The target is an ABM domain-containing protein from Chloroflexota.

Target sequence: MYARVVTIYVKPGSMDEGINIYESSIVPAMKKQLGFKGTTLLANKDTNTALSISLWETEADMQAGEASGYLQTQFAKAAQLFTAPPANAHYEVAVQV

Starting antibody Fv, with heavy (HC) and light (LC) chains each numbered sequentially: VH: EVQLVESGGGLVQPGRSLRLSCAASGFTFSKHPMHWVRQAPGKGLEWVSGISGGGGTTDYADSVKGRFTISRDNAKNSLYLQMNSLRAEDTALYYCAKISTDFLDLANYEAYWGQGTLVTVSS VL: DIQMTQSPSSLSASVGDRVTITCRASQSIYSMLNWFQHKPGKAPKLLIYGAKWLQSGVPSRFSGSGSGTDFTLTISSLQPEDFATYYCQQSYDSTKLTFGQGTKLEIK

Structure prediction before any mutation:
């Protein structure tokens, strides 16, 4: 199982708008991707930082989801909220409880 | 260092075929979409074709659809453009390009271009 | 297909001038817009990505703004090396990359 972690920086006061876009547009698009196993959005309003942690059955499924133009366009809906370029990192899930 | 080197351009008659190649180095070629972009004399940049990292998805500008075929050989780090039924309006400098489209990783956004290979279609 | 329209098509300016180039998309592309500089005999060079982010190694006199359909490239104080043609390029359709027609910047 693999995780894609995206670090996101948003404008002060716009975190709730970003969460709404994530829930209403990004999550449904992720659910349509092959091998999707779940996602978590962590939000810190004091630092205006969020982490999107998505889980995928295989590394290939995670990479195909990244290449999905449909998923990319949903994520782009939040781009006007960004104060820095998002960063993407890949992990193998070593321990999950 | 990322390097993209085009080859295969030349003078060719209308209706004939030509195959362009692009040799890539300095990155994991198979993980990145690749594009052909051309510039006709006195004109702007025109996107011609794109191909996914694995080669399973291709797309073409309407002006070349049905005549041009993009392909890649990931074992040889090479991108290709097969150009059939060439027309005078296909005369251009053809660039091989690696242009990021990943809005999930803007922190690593990049674009690299070759120097181009000239194709002249003339009687 | 997404049409990208640049204005003006050409521009003459003096060293030190503030220069503004605009780009309009035929539909919303959010912030999925790049700006390229292209000099004769050179490969195109990425200046701005994601509408507003400055590429590493690009002078800070270059800046980008806009979202949705309307975008602007600004050069705050024109230098002699900025003579070039500038292109906007949408990446909203990641499989069909569309360029504007270009803006040729000439020095008076």
């Amino acid at each position: 199982m693999y995780a894609r972690v995206v670090t996101i920086y948003v404008k002060p006061g716009s975190m709730d708008e970003g969460i709404n876009i994530y829930e209403s547009s990004i999550v449904p698009a992720m659910k349509k991707q092959l091998g999707f196993k779940g996602t978590t959005l962590l939000a810190n309003k004091d630092t205006n930082t969020a982490l999107s942690i998505s889980l995928w059955e295989t590394e290939a499924d995670m990479q195909a989801g990244e290449a999905s133009g449909y998923l990319q366009t949903q994520f782009a809906k939040a781009a006007q909220l960004f104060t820095a370029p998002p960063a993407n990192a890949h992990y193998e899930v070593a321990v999950q409880v | 260092e990322v390097q993209l080197v085009e080859s295969g351009g030349g003078l060719v008659q209308p209706g004939r075929s030509l195959r362009l190649s692009c040799a890539a180095s300095g990155f994991t070629f198979s993980k990145h979409p690749m594009h052909w972009v051309r510039q006709a004399p006195g004109k702007g940049l025109e996107w011609v074709s794109g191909i996914s990292g694995g080669g399973g998805t291709t797309d073409y500008a309407d002006s070349v659809k049905g005549r041009f075929t993009i392909s890649r050989d990931n074992a040889k780090n090479s991108l290709y453009l097969q150009m059939n039924s060439l027309r005078a309006e296909d005369t251009a400098l053809y660039y091989c390009a690696k242009i990021s489209t990943d809005f999930l990783d803007l922190a690593n956004y990049e674009a690299y271009w070759g120097q181009g290979t000239l194709v002249t279609v003339s009687s | 297909d997404i049409q990208m329209t640049q204005s003006p098509s050409s521009l003459s300016a003096s060293v030190g001038d503030r220069v503004t180039i605009t780009c309009r998309a035929s539909q919303s592309i959010y912030s999925m817009l790049n700006w390229f500089q292209h000099k004769p005999g050179k490969a195109p060079k990425l200046l701005i990505y994601g509408a507003k982010w400055l590429q590493s190694g690009v002078p800070s006199r270059f800046s980008g703004s806009g979202s949705g359909t309307d975008f602007t490239l600004t050069i705050s104080s024109l230098q002699p090396e900025d003579f070039a043609t500038y292109y906007c390029q949408q990446s909203y359709d990641s499989t069909k990359l569309t360029f504007g027609q270009g803006t040729k910047l000439e020095i008076k």

All structures and changes in binding described here come from computation, not from measurement.

The first candidate carries LC Y49W, and its computed binding drops sharply. The original framework tyrosine only grazes the target's Pro85, and with tryptophan the complex cannot be modelled reliably. The larger ring may crowd its surroundings, but there are no dependable new contacts to confirm that.

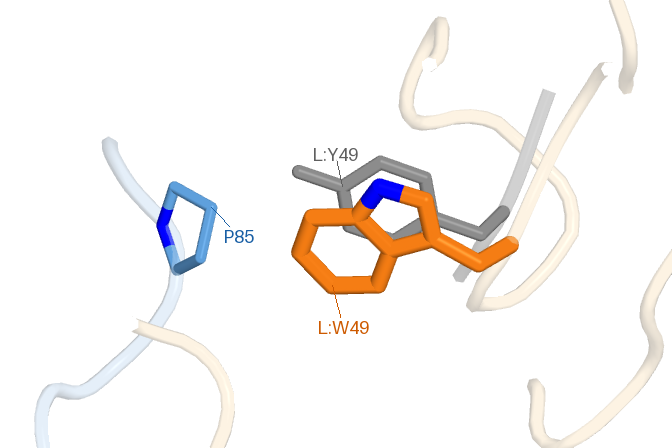
LC Y49W beside the target's Pro85, with the old side chain in gray, the new one in orange and the target in blue. Throughout, dashed lines are the polar contacts of just the one model drawn; the description keeps to bonds found in a majority of the models.

LC W53Y is predicted to impair binding. In CDR-L2, Trp53 lies against a target loop made of Phe82, Thr83, Ala84 and Pro85. The tyrosine variant has no trustworthy placement, so the explanation is an inference: a smaller aromatic ring probably covers this largely nonpolar stretch less well.

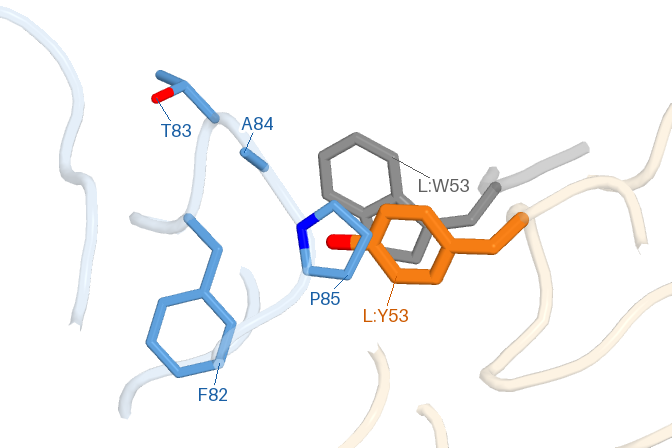
LC W53Y with the target's Phe82, Thr83, Ala84 and Pro85.

With HC K31L, computed binding stays about the same. Lys31 in CDR-H1 hardly reaches the target's Gln63, whereas leucine rests against it. A nonpolar touch on a polar side chain seems to be worth little here, and the starting design remains the running best.

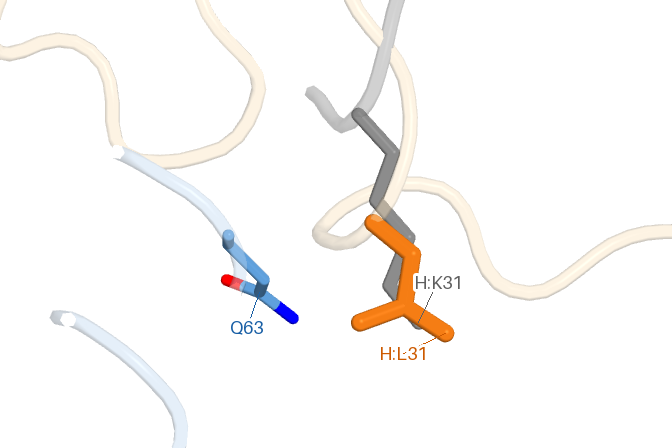
HC K31L near the target's Gln63.

Computed binding falls steeply for LC M32D. Met32 in CDR-L1 sits against Ala76 on a target helix, and the aspartate variant yields no reliable model of the complex. A short, charged side chain would plausibly lose that nonpolar contact while paying to shed water beside an alanine.

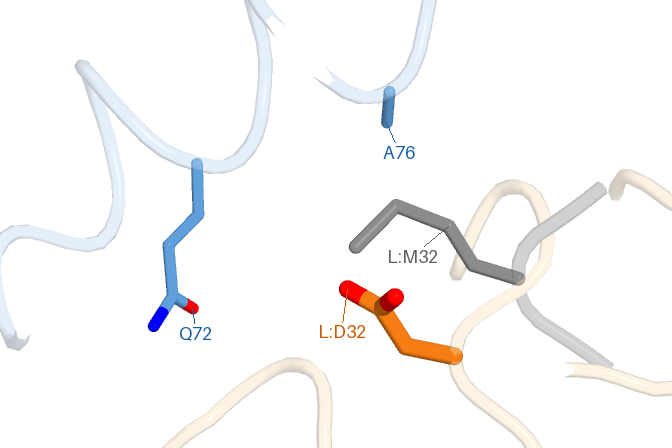
LC M32D with the target's Gln72 and Ala76.

The next candidate, HC L106Y, is predicted to weaken binding. Leu106 in CDR-H3 nestles against the target's Pro85 and Pro86, and its backbone hydrogen-bonds to that of Pro86. With tyrosine the binding arrangement becomes uncertain, perhaps because the long, flat side chain suits this spot less well than leucine's shape does.

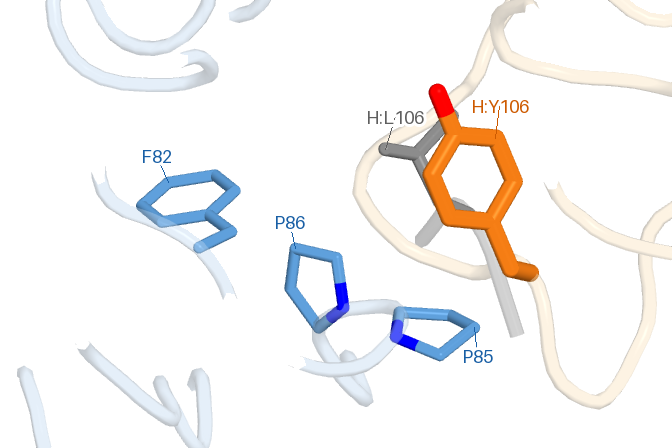
HC L106Y with the target's Phe82, Pro85 and Pro86.

HC L104M is predicted to improve binding greatly. Leu104 in CDR-H3 contacts the target's Arg4 and Phe75. Methionine keeps both and adds Val6 and Leu71, so it touches strand and helix residues on a broader front. Its longer, unbranched and flexible side chain probably reaches nonpolar surface that leucine cannot. This candidate becomes the running best, and Met104 is carried forward.

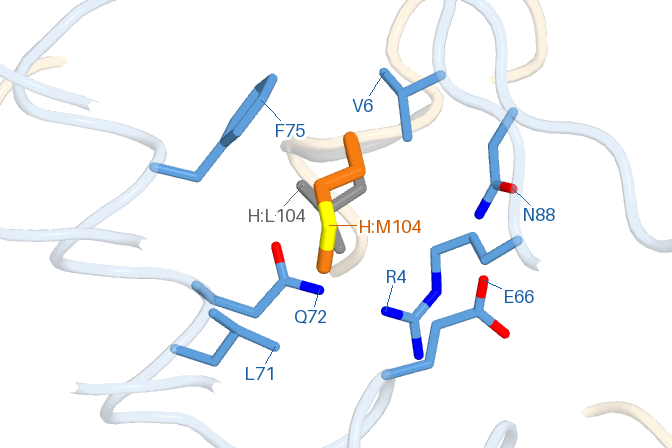
HC L104M among the target's Arg4, Val6, Glu66, Leu71, Gln72, Phe75 and Asn88.

HC S100D leaves computed binding essentially unchanged. Although the position belongs to CDR-H3, neither serine nor aspartate makes a consistent contact with the target. The added charge appears to be tolerated without being useful, and the mutation is not kept.

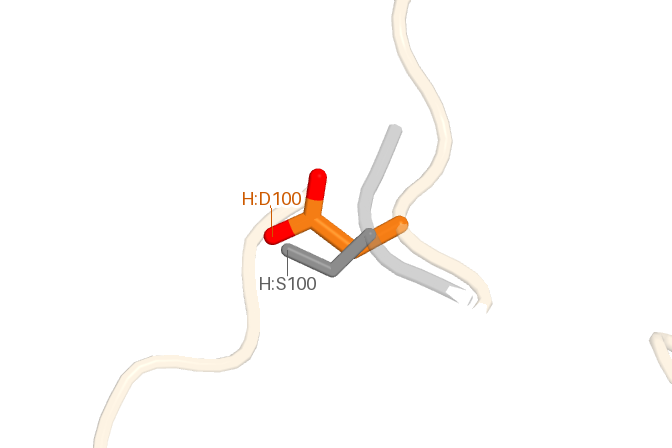
HC S100D, with no target residue near enough to be drawn.

Computed binding goes up with HC D102N. Asp102 in CDR-H3 hydrogen-bonds to the target's Gln72 and Asn88, but its negative charge lies close to that of Glu66. Asparagine retains the bond to Gln72, gives up the one to Asn88, and both touches and hydrogen-bonds to Glu66. The likely benefit is that a neutral amide of similar size turns a repelling neighbour into a partner. Asn102 joins Met104 in the running best.

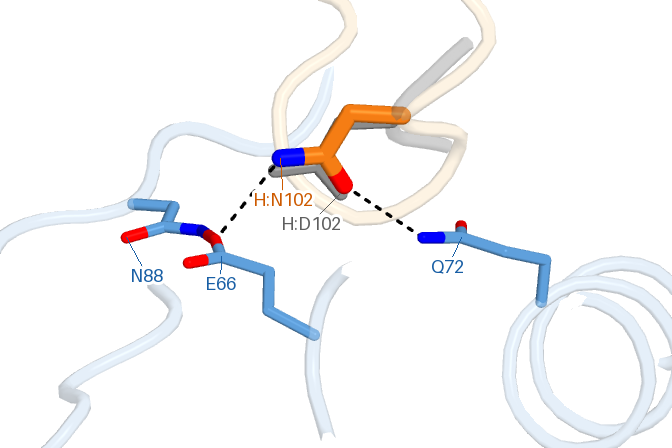
HC D102N with the target's Glu66, Gln72 and Asn88.

For LC S91T, the prediction is improved binding. Neither residue at this CDR-L3 position holds a steady contact with the target, but LC Tyr30 gains one with the target's Thr73. The extra methyl group may adjust how the neighbouring loops sit, though the contacts do not establish a mechanism. The running best now includes Thr91 as well.

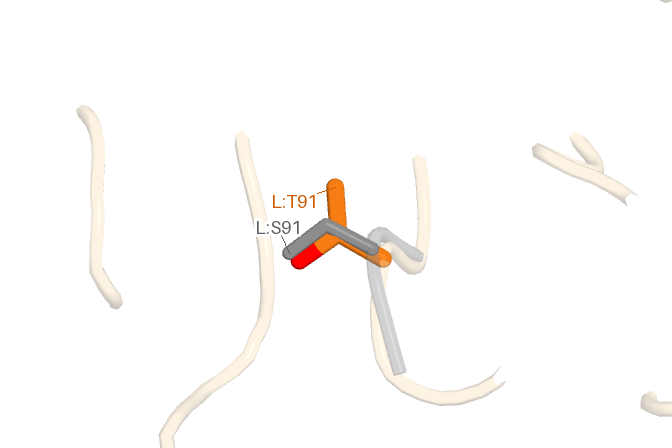
HC-paired light chain mutation S91T, which has no target residue close enough to show.

HC A107L lowers computed binding. Ala107 in CDR-H3 touches the target's Pro85 and Ala87 and forms a backbone-to-backbone hydrogen bond with Pro86. Leucine preserves that bond and the Ala87 contact but loses Pro85, while HC Asn102 picks up side-chain packing against the target's Glu66. A small side chain probably fits better where the two backbones run so close, and alanine stays.

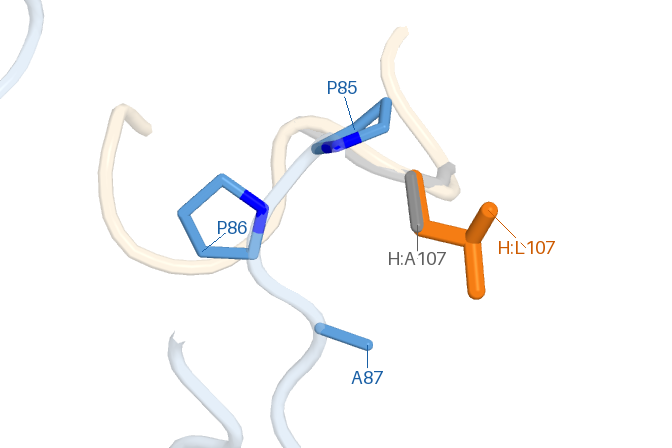
HC A107L with the target's Pro85, Pro86 and Ala87.

A large loss of binding is predicted for HC L106F. Like leucine, phenylalanine contacts the target's Pro85 and Pro86 and keeps the backbone bond to Pro86. The losses come elsewhere: HC Asn102 and the backbone of HC Phe103 both lose hydrogen bonds to the target's Gln72, and LC Met32 parts from the target's Thr73. This suggests that accommodating the ring shifts the antibody against the helix, even though the local contacts look intact.

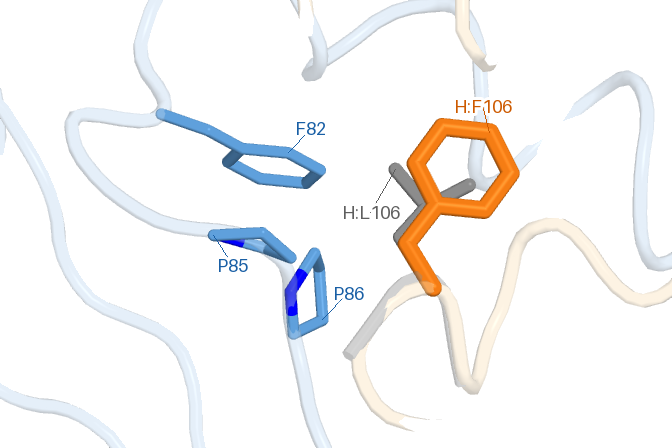
HC L106F with the target's Phe82, Pro85 and Pro86.

With HC N102Y, computed binding goes far down. Asparagine's hydrogen bonds to the target's Glu66 and Gln72 give way to a contact with Ala67 and a bond to Gln72 made through the backbone. HC Met104 also loses touch with the target's Arg4. The bulky ring seems unable to replace a compact amide that serves two polar partners, and it may displace the adjacent methionine.

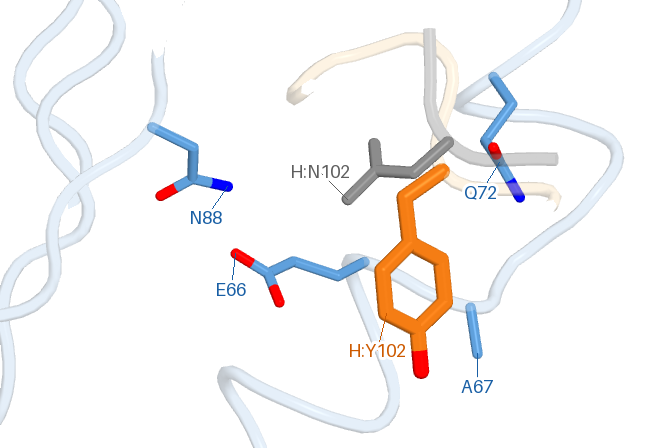
HC N102Y with the target's Glu66, Ala67, Gln72 and Asn88.

LC Y30K is predicted to make little difference. Tyr30 in CDR-L1 leans on the target's Thr73 and Lys77, while lysine contacts Ala76 and Lys77. Its long carbon chain may supply comparable packing, with no evident net cost from the neighbouring positive charge. The running best keeps tyrosine.

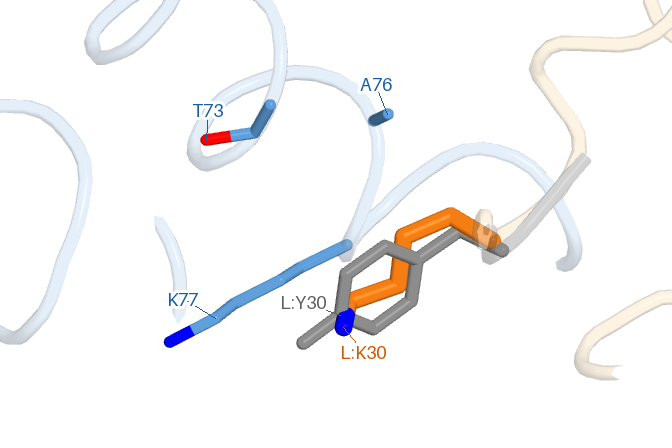
LC Y30K with the target's Thr73, Ala76 and Lys77.

Computed binding also holds level with LC Y92W. Both aromatic residues at this CDR-L3 position rest on the target's Thr73, but with tryptophan LC Tyr30 loses its own contact there. The larger ring may merely redistribute contact around the same threonine, and it is not adopted.

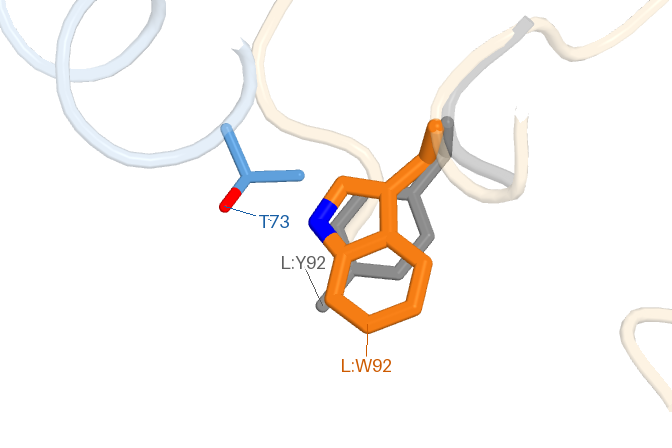
LC Y92W beside the target's Thr73.

HC L106I is predicted to impair binding severely. Leucine's contacts with the target's Pro85 and Pro86 cannot be compared with new ones, because the variant has no dependable bound arrangement. Isoleucine matches leucine in size but branches nearer the backbone. Taken with the tyrosine and phenylalanine results, this suggests that the position depends on leucine's particular shape and that hydrophobicity alone is insufficient.

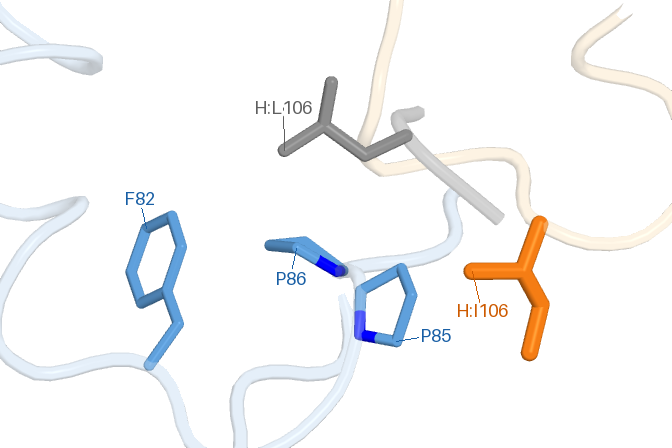
HC L106I laid onto the earlier design's pose, with the target's Phe82, Pro85 and Pro86.

HC F103W brings a steep decline in computed binding. Phe103 in CDR-H3 contacts the target's Ala76 and Ala79, and its backbone hydrogen-bonds to Gln72. Tryptophan keeps both alanines and extends to Phe82 and Pro86, but the hydrogen bond disappears. HC Met104 also separates from the target's Glu66, and LC Tyr30 from the target's Thr73. The bigger ring apparently gains its local contacts by disturbing the wider fit.

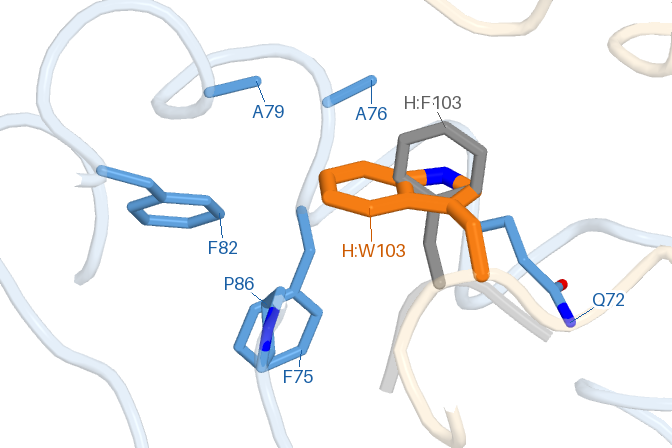
HC F103W with the old binder laid onto the new pose, showing the target's Gln72, Phe75, Ala76, Ala79, Phe82 and Pro86.

The best design overall combines HC L104M, HC D102N and LC S91T. It is predicted to bind far better than the starting antibody, and its interface is modelled with confidence.

Final sequence: VH: EVQLVESGGGLVQPGRSLRLSCAASGFTFSKHPMHWVRQAPGKGLEWVSGISGGGGTTDYADSVKGRFTISRDNAKNSLYLQMNSLRAEDTALYYCAKISTNFMDLANYEAYWGQGTLVTVSS VL: DIQMTQSPSSLSASVGDRVTITCRASQSIYSMLNWFQHKPGKAPKLLIYGAKWLQSGVPSRFSGSGSGTDFTLTISSLQPEDFATYYCQQTYDSTKLTFGQGTKLEIK

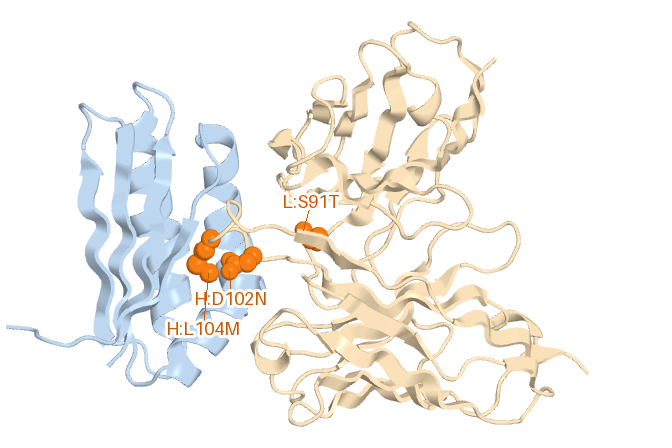
The whole final complex, with the target in pale blue, the binder in pale orange and the side chains that differ from the start as orange spheres.

The predictions favor a closely fitted CDR-H3 against this target. At HC 104 they favor a long, flexible, nonpolar methionine, which in the final model meets the target's Arg4, Glu66, Leu71 and Phe75. At HC 102 they favor a compact neutral amide that bonds to the target's Glu66 and Gln72. HC Phe103 covers the target's Ala76 and Ala79 while its backbone also holds Gln72. HC Asp105 bonds to the backbone of the target's Asn88, although no substitute was tested. HC Leu106 and the small HC Ala107 lie along the target's Pro85 to Ala87, each pairing its backbone with Pro86.

On the light chain, the predictions favor a broad tryptophan at LC 53 over the target's loop from Phe82 to Pro85, nonpolar methionine at LC 32 against the helix near Ala76, and threonine at LC 91, whose effect seems indirect. LC Lys52 and LC Ser67 add hydrogen bonds to the target's Phe82 backbone and Gln80, respectively, but their value is untested. LC 30, LC 92, HC 31 and HC 100 each tolerate the one alternative tried, without a predicted gain.

The predictions argue against negative charge at HC 102 or LC 32, bulkier side chains at HC 102, HC 103, HC 107 or LC 49, a smaller ring at LC 53, and aromatic residues or isoleucine at HC 106. Extra contact is favored when it leaves the rest of the fit intact, particularly the hydrogen bonds to the target's Gln72.